A nanobody against a PID domain-containing protein from Digenea

The target was a PID domain-containing protein from Digenea, possibly a single domain of it: MKDEIIYRHSLYVGSFPVDEQDNVCRAQKVQKELESLRCFTRSKSVIVCVSISGIKICSDDLKIVYMAHALRRISYATCDAVHKQVAFLAREPSGFGNLQYCHVFVTESPCDVSSQCMSFYFLNKASSIVIHSHNS

The starting nanobody, numbered sequentially along the chain, was: EVQLVESGGGVVQPGGSLRLSCAASGFLGFFDIDSWVRQAPGKGPEWVSSIFVEFGSKYYADSVKGRFTISRDNSKNTLYLQMNSLRPEDTALYYCARESMSSGSPSYKSSQGTLVTVSS

Modelled complex:
Amino acid sequence: MKDEIIYRHSLYVGSFPVDEQDNVCRAQKVQKELESLRCFTRSKSVIVCVSISGIKICSDDLKIVYMAHALRRISYATCDAVHKQVAFLAREPSGFGNLQYCHVFVTESPCDVSSQCMSFYFLNKASSIVIHSHNS
Amino acid sequence: EVQLVESGGGVVQPGGSLRLSCAASGFLGFFDIDSWVRQAPGKGPEWVSSIFVEFGSKYYADSVKGRFTISRDNSKNTLYLQMNSLRPEDTALYYCARESMSSGSPSYKSSQGTLVTVSS
């Protein structure tokens, strides 16, 4: 049970940089950019894998890992059931300044957002991840 | 492994323009993000601009917004920075970087840098 991996099919719709360290200013910038991504033109089908190791973004057949982020590099996650958006903010290995990238996903249904959000809350116990949920 | 080589630095008068290029060798991944970073003498690195390689989304630091334009030619695997209306404050070592995510671990590769000097 402690080694459980939660899998969710999603559409990856983009990433954007965030260079704010203040949690309030960072959340505001993230929400502004998420609004602009609701009208996306390109997407990629992925499986979002959440475990105690962190978050992995994989191909639909799980054979390719596109991204992998250890929990210690994830600082913020947000869920929006109305817009079916799920996103998380991760530090890059380079460490130049406070630059991080927010990776944004759209789920197939609002119920999938709730499931994904619960997986993020499960991780919150072992890390300093700030969770921001927008349920209608 | 990705290798990054930049060029195009030099000396230019205030108000002038300069175009930097960064040629990459190696694989171009769908999730890759290319960036320009600068470091002025005696200061830490400052993020300048990023482009999402496949999606083409572009982002700029406030200090350069409206003056600098990032672009890519994916067929040549080459990143560009068009710098207009240059100011003495833009004097720095400019280098390009790629954040590669296609191999299952985030990684960061950077070039050595090219000097841009803006002086009267």
């Amino acid at each position: 049970m402690k080694d459980e991996i939660i899998y969710r099919h999603s559409l990856y719709v983009g990433s954007f940089p965030v260079d704010e360290q203040d949690n309030v200013c960072r959340a505001q910038k993230v929400q502004k950019e998420l609004e602009s991504l609701r009208c996306f033109t390109r997407s990629k089908s992925v499986i979002v894998c959440v475990s105690i190791s962190g978050i992995k973004i994989c191909s639909d057949d799980l054979k390719i890992v596109y991204m992998a982020h250890a929990l210690r590099r994830i600082s913020y996650a947000t869920c929006d059931a109305v817009h079916k958006q799920v996103a998380f903010l991760a530090r890059e290995p380079s460490g130049f300044g406070n630059l991080q990238y927010c990776h944004v996903f759209v789920t197939e249904s609002p119920c999938d957002v709730s499931s994904q959000c619960m997986s993020f809350y499960f991780l919150n116990k072992a890390s300093s991840i700030v969770i921001h949920s927008h349920n209608s | 492994e990705v290798q990054l080589v930049e060029s195009g630095g030099g000396v230019v008068q205030p108000g002038g323009s300069l175009r930097l290029s960064c040629a990459a060798s190696g694989f171009l991944g769908f999730f890759d993000i290319d960036s320009w970073v600068r470091q002025a003498p005696g200061k830490g690195p400052e993020w300048v601009s990023s482009i999402f390689v496949e999606f083409g989304s572009k982002y700029y630091a406030d200090s350069v917004k409206g003056r600098f334009t990032i672009s890519r030619d994916n067929s040549k695997n080459t990143l560009y920075l068009q710098m207009n209306s240059l100011r003495p404050e833009d004097t720095a070592l400019y280098y390009c970087a790629r954040e590669s995510m296609s191999s299952g671990s985030p990684s960061y590769k950077s070039s050595q840098g090219t000097l841009v000097t803006v002086s009267s």

All structures and all shifts in binding were computed, and none was measured.

In the first step, changing the binder's phenylalanine 55 to histidine seemed to leave predicted affinity lower. Neither design could be placed reliably on the target, so no contact explained the decline. The starting design remained the current lead.

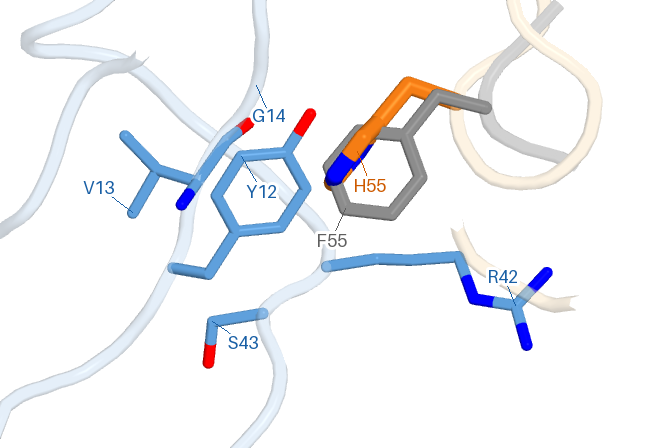
Phenylalanine 55 to histidine beside target Tyr12, Val13 and Arg42, with the old side chain gray, the new one orange and target residues blue. Here and below, any dashes link polar atoms that lie close in one sampled model; the description keeps to bonds found in a majority of the models.

Swapped into the current lead, the serine 50 to lysine change impaired predicted binding. A long, positively charged side chain replaced a small hydroxyl-bearing one, but with both binding modes uncertain the cause stayed unknown. Serine was kept.

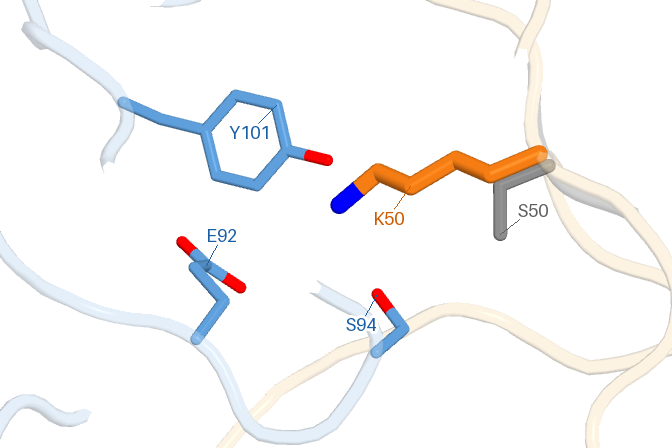
Serine 50 to lysine, with the old binder laid onto the new pose near target Glu92, Ser94 and Tyr101.

Once phenylalanine 52 to glutamine was introduced, the modelled interaction strengthened. The binder, previously without a dependable placement, now settled on the target with Gln52 hydrogen-bonded to target Tyr12. An amide can donate and accept hydrogen bonds that a phenyl ring cannot, which may have helped to fix the orientation. This design became the current lead.

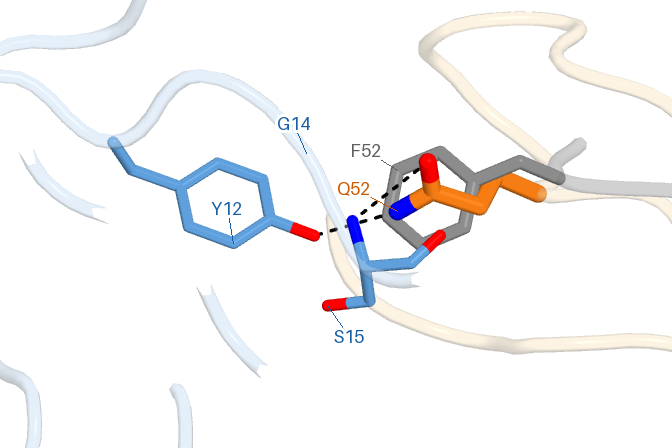
Phenylalanine 52 to glutamine beside target Tyr12, Gly14 and Ser15.

The paired changes isoleucine 33 to methionine and proline 106 to asparagine seemed to help predicted binding. Met33 lay against target Tyr101 and Asn106 against target Pro93, just as their predecessors had, while binder Phe55 lost its contact with target Gly14. These contacts did not explain the gain, and neither change could be credited alone. Both were carried forward.

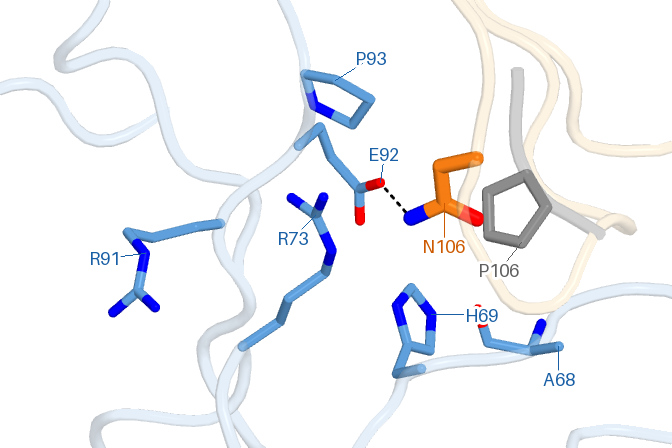
Proline 106 to asparagine among target residues including His69, Glu92 and Pro93.

Checked in silico, serine 103 to leucine looked like a downgrade. The serine had grazed target Ala68, whereas the leucine grazed target Val65. Binder Glu54 gained a backbone hydrogen bond to target Arg42 and binder Phe55 regained target Gly14, but binder Phe30 left target Tyr66, and the hydrogen bond between the backbones of binder Met101 and target Ala68 disappeared. The larger side chain may have disturbed that nearby main-chain pairing. The change was dropped.

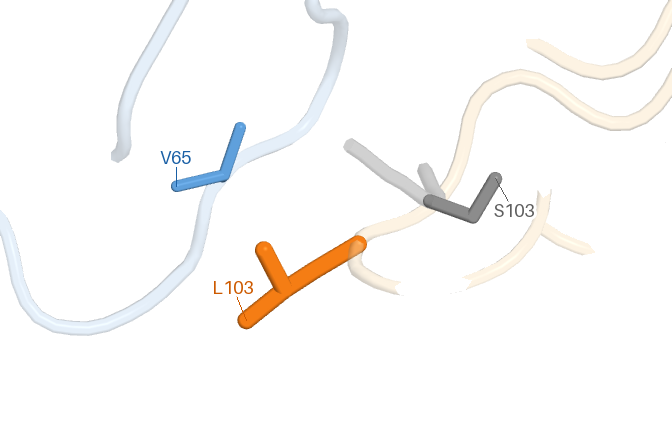
Serine 103 to leucine, with the old binder laid onto the new pose near target Val65.

Changing serine 57 to tryptophan appeared to leave predicted affinity far lower. Ser57 had only brushed target Arg42, yet with tryptophan the binder no longer had a well-defined placement. There was perhaps too little room for an indole ring, since a light contact need not mean empty space. Serine stayed.

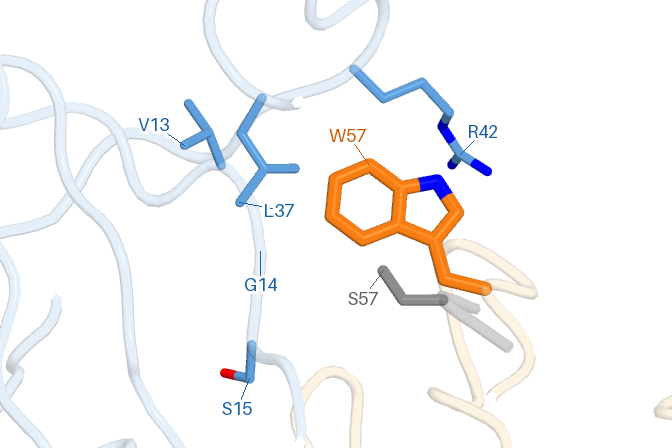
Serine 57 to tryptophan beside target Val13, Leu37 and Arg42.

Placed in the current lead, the serine 103 to alanine change did not appreciably alter computed binding. The serine's faint contact with target Ala68 vanished, and alanine made no lasting contact of its own. The hydroxyl therefore seemed dispensable, suggesting that leucine's difficulty had been its bulk. The current lead retained serine.

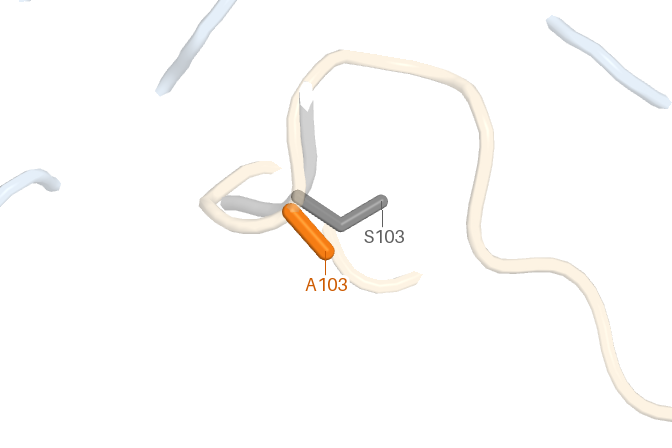
Serine 103 to alanine, with no target residue close enough to be drawn.

Once phenylalanine 55 to threonine was introduced, the predicted interaction weakened. The ring had rested against target Tyr12, Val13, Arg42 and Ser43, and the residue had made a backbone hydrogen bond to Arg42; threonine scarcely reached Val13. The binder shifted, bringing its Phe30 from target Tyr66 to Tyr12 and Ser43, and its Met33 onto target Ser15. Binder Tyr59 lost its packing on Ser15, and binder Met101 its backbone bond to target Ala68. A short side chain apparently could not cover the surface spanned by the ring, and phenylalanine was retained.

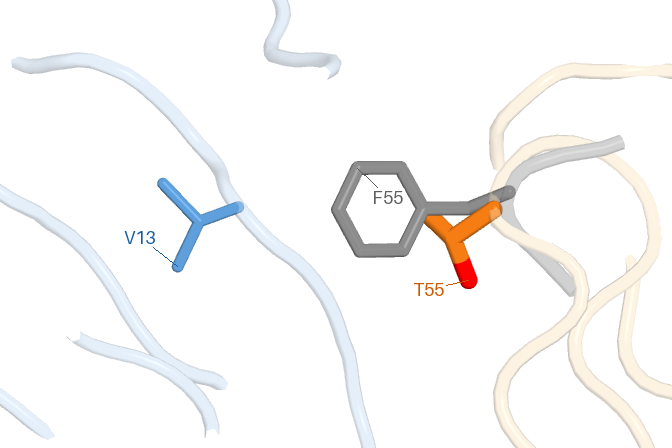
Phenylalanine 55 to threonine, with the old binder laid onto the new pose near target Val13.

The glutamine 52 to tryptophan change seemed to hurt modelled binding. The hydrogen bond to target Tyr12 gave way to packing against Tyr12, Gly14 and Ser15. Binder Trp47 reached target Asp19 and binder Glu54 formed a salt bridge with target Arg42, while binder Phe30 left target Tyr66. Binder Phe55 gained target Gly14 but lost Ser43 and its backbone bond to Arg42. The new contacts apparently did not make up for a well-placed polar bond, and glutamine stayed.

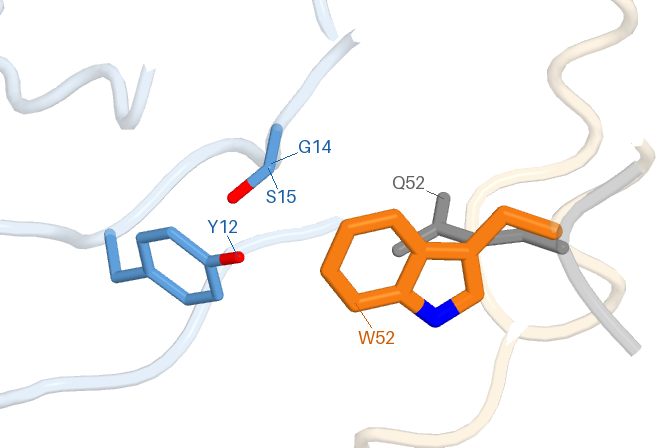
Glutamine 52 to tryptophan, with the old binder laid onto the new pose near target Tyr12, Gly14 and Ser15.

Checked together in silico, phenylalanine 31 to isoleucine and serine 102 to arginine looked like a severe downgrade. Phe31 had nestled among target Tyr12, Lys44, Tyr66 and Met67, and Ser102 had skimmed the target from Val65 to Ala68. Afterwards the binder could not be placed with confidence. Lost aromatic packing, the arrival of a large charged group, or both could have been responsible. Neither change was kept.

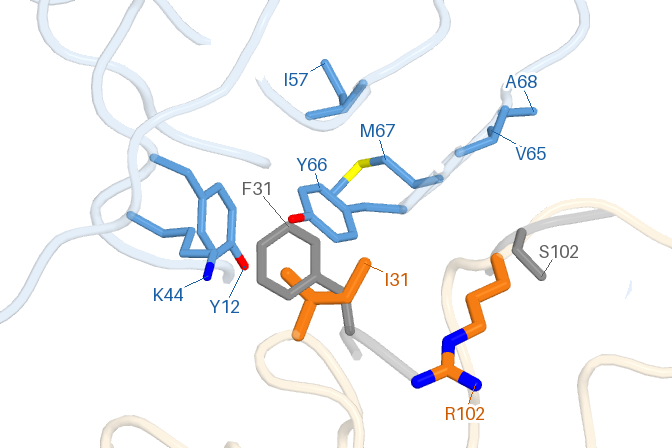
Phenylalanine 31 to isoleucine and serine 102 to arginine near target Tyr12, Lys44 and Val65 through Ala68.

It seemed that serine 105 to methionine left predicted affinity lower. Neither side chain touched the target consistently, so the contacts offered no explanation. The current lead was unchanged after this step.

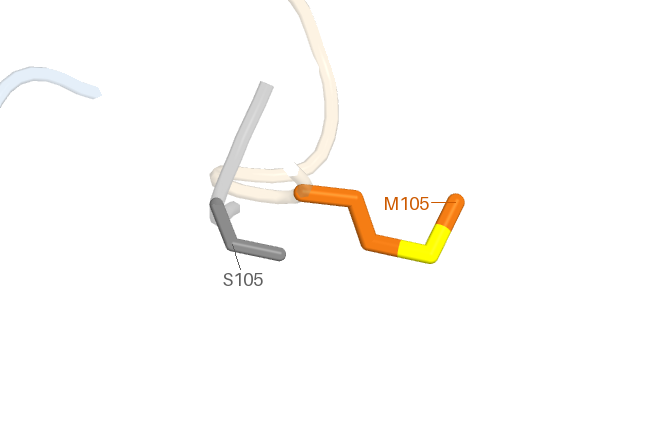
Serine 105 to methionine, with the old binder laid onto the new pose and no target residue near enough to draw.

Swapped into the current lead together, glutamine 52 to phenylalanine and serine 103 to alanine impaired computed binding. Phe52 leaned on target Ser15 instead of hydrogen-bonding to Tyr12, Ala103 lost the serine's slight contact with target Ala68, and binder Asn106 parted from target Pro93. Because the alanine alone had been about neutral, position 52 was the likely cause, in agreement with the earlier steps there. Both changes were discarded.

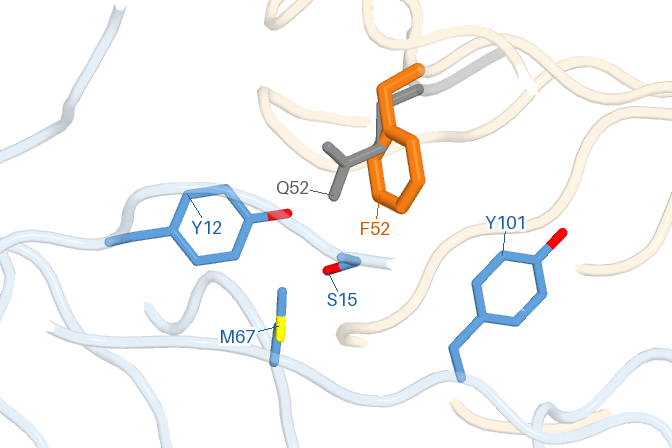
Glutamine 52 to phenylalanine beside target Tyr12, Ser15, Met67 and Tyr101.

Once phenylalanine 55 to valine was introduced, the modelled interaction weakened. Of the ring's contacts with target Tyr12, Val13, Arg42 and Ser43, only a glancing touch on Val13 remained. Binder Phe30 and Met33 rearranged their contacts as they had with threonine, and binder Tyr59 lost both its packing on target Ser15 and its hydrogen bond to that residue's backbone. Valine resembles threonine in shape but is nonpolar, so hydrophobicity seemed insufficient without the ring's reach. Phenylalanine again stayed.

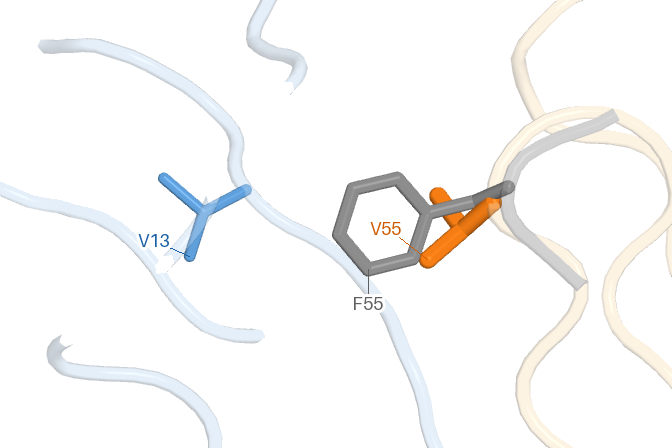
Phenylalanine 55 to valine, with the old binder laid onto the new pose near target Val13.

The combination of phenylalanine 55 to glutamate and asparagine 106 to leucine seemed to hurt predicted binding greatly. Phe55 had covered its patch around target Tyr12 and Arg42, and Asn106 had rested on target Pro93, but the variant found no reliable placement, despite offering a negative charge where Arg42 had been close. Removing the ring was a plausible cause given the other results at position 55, although the leucine's share could not be separated. Neither was adopted.

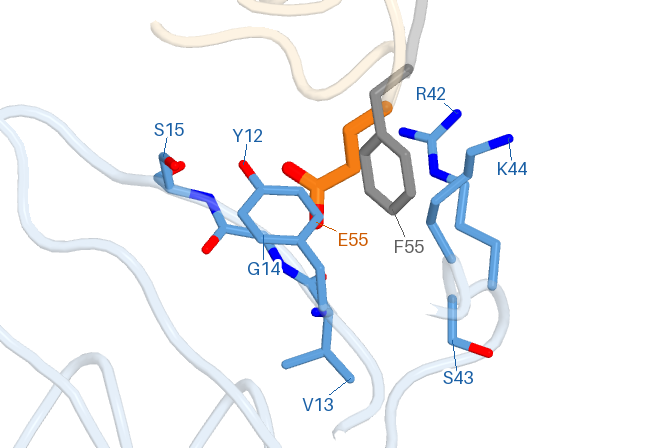
Phenylalanine 55 to glutamate, with the variant laid onto the earlier pose near target Tyr12, Val13, Arg42 and Lys44.

Checked in silico, methionine 101 to phenylalanine looked like a large upgrade. The new residue preserved methionine's packing against target Met67, Glu92 and His103 and its main-chain hydrogen bond with target Ala68, and it also reached the target's Tyr101. A rigid, flat ring probably filled this partly aromatic site better than a flexible chain. Elsewhere, binder Met33 met target Ser15 as binder Tyr59 ceased packing there, and the backbone bond to target Arg42 passed from binder Phe55 to Glu54. Binder Phe55 regained target Gly14, and binder Phe30 left target Tyr66, a contact that thus appeared inessential. The change was kept.

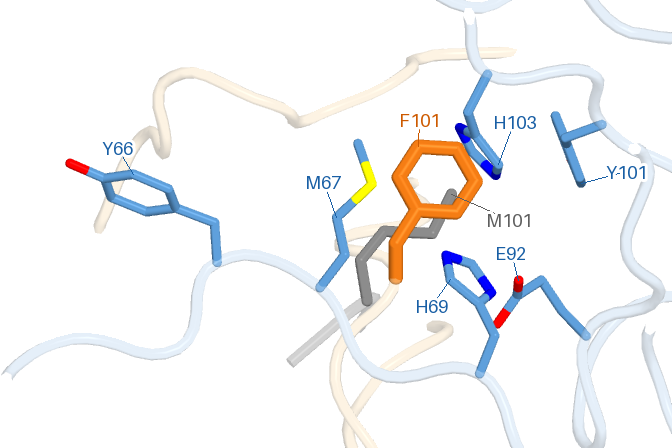
Methionine 101 to phenylalanine among target residues including Met67, Glu92, Tyr101 and His103.

This design was the best overall, carrying Met33, Gln52, Phe101 and Asn106. It had a confidently modelled interface and was predicted to bind far better than the start. Its sequence was: EVQLVESGGGVVQPGGSLRLSCAASGFLGFFDMDSWVRQAPGKGPEWVSSIQVEFGSKYYADSVKGRFTISRDNSKNTLYLQMNSLRPEDTALYYCARESFSSGSNSYKSSQGTLVTVSS

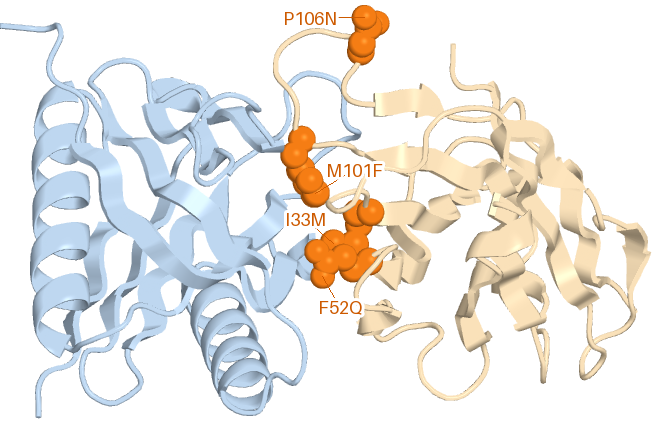
The whole final complex, with the target pale blue, the binder pale orange and side chains that differ from the start as orange spheres.

The predictions favored a binder that laid aromatic rings over several patches of this target. Binder Phe101 sat among target Met67, Glu92, Tyr101 and His103, with its backbone paired to Ala68. Binder Phe55 spanned target Tyr12 to Gly14, Arg42 and Ser43, and binder Phe31 met target Tyr12, Lys44, Tyr66 and Met67. At binder position 52, by contrast, glutamine bonded to target Tyr12 was preferred to either ring tried. Binder Met33 and Asn106 were supported only as a pair.

Other modelled contacts went untested. Binder Val37, Trp47 and Tyr108 gathered around target Phe96, binder Tyr59 lay on target Phe16, Pro17 and Glu33, binder Asp62 formed a salt bridge with target Lys29, and binder Ser107 hydrogen-bonded to target Ser94. Binder Glu99 sat near the like charge of target Glu92, a possible liability.

The predictions also favored keeping binder positions 50, 57, 103 and 105 small, since each larger replacement fared worse. They weighed against histidine or short branched side chains at 55, aromatic bulk at 52, and the pairings of Ile31 with Arg102 and of Glu55 with Leu106.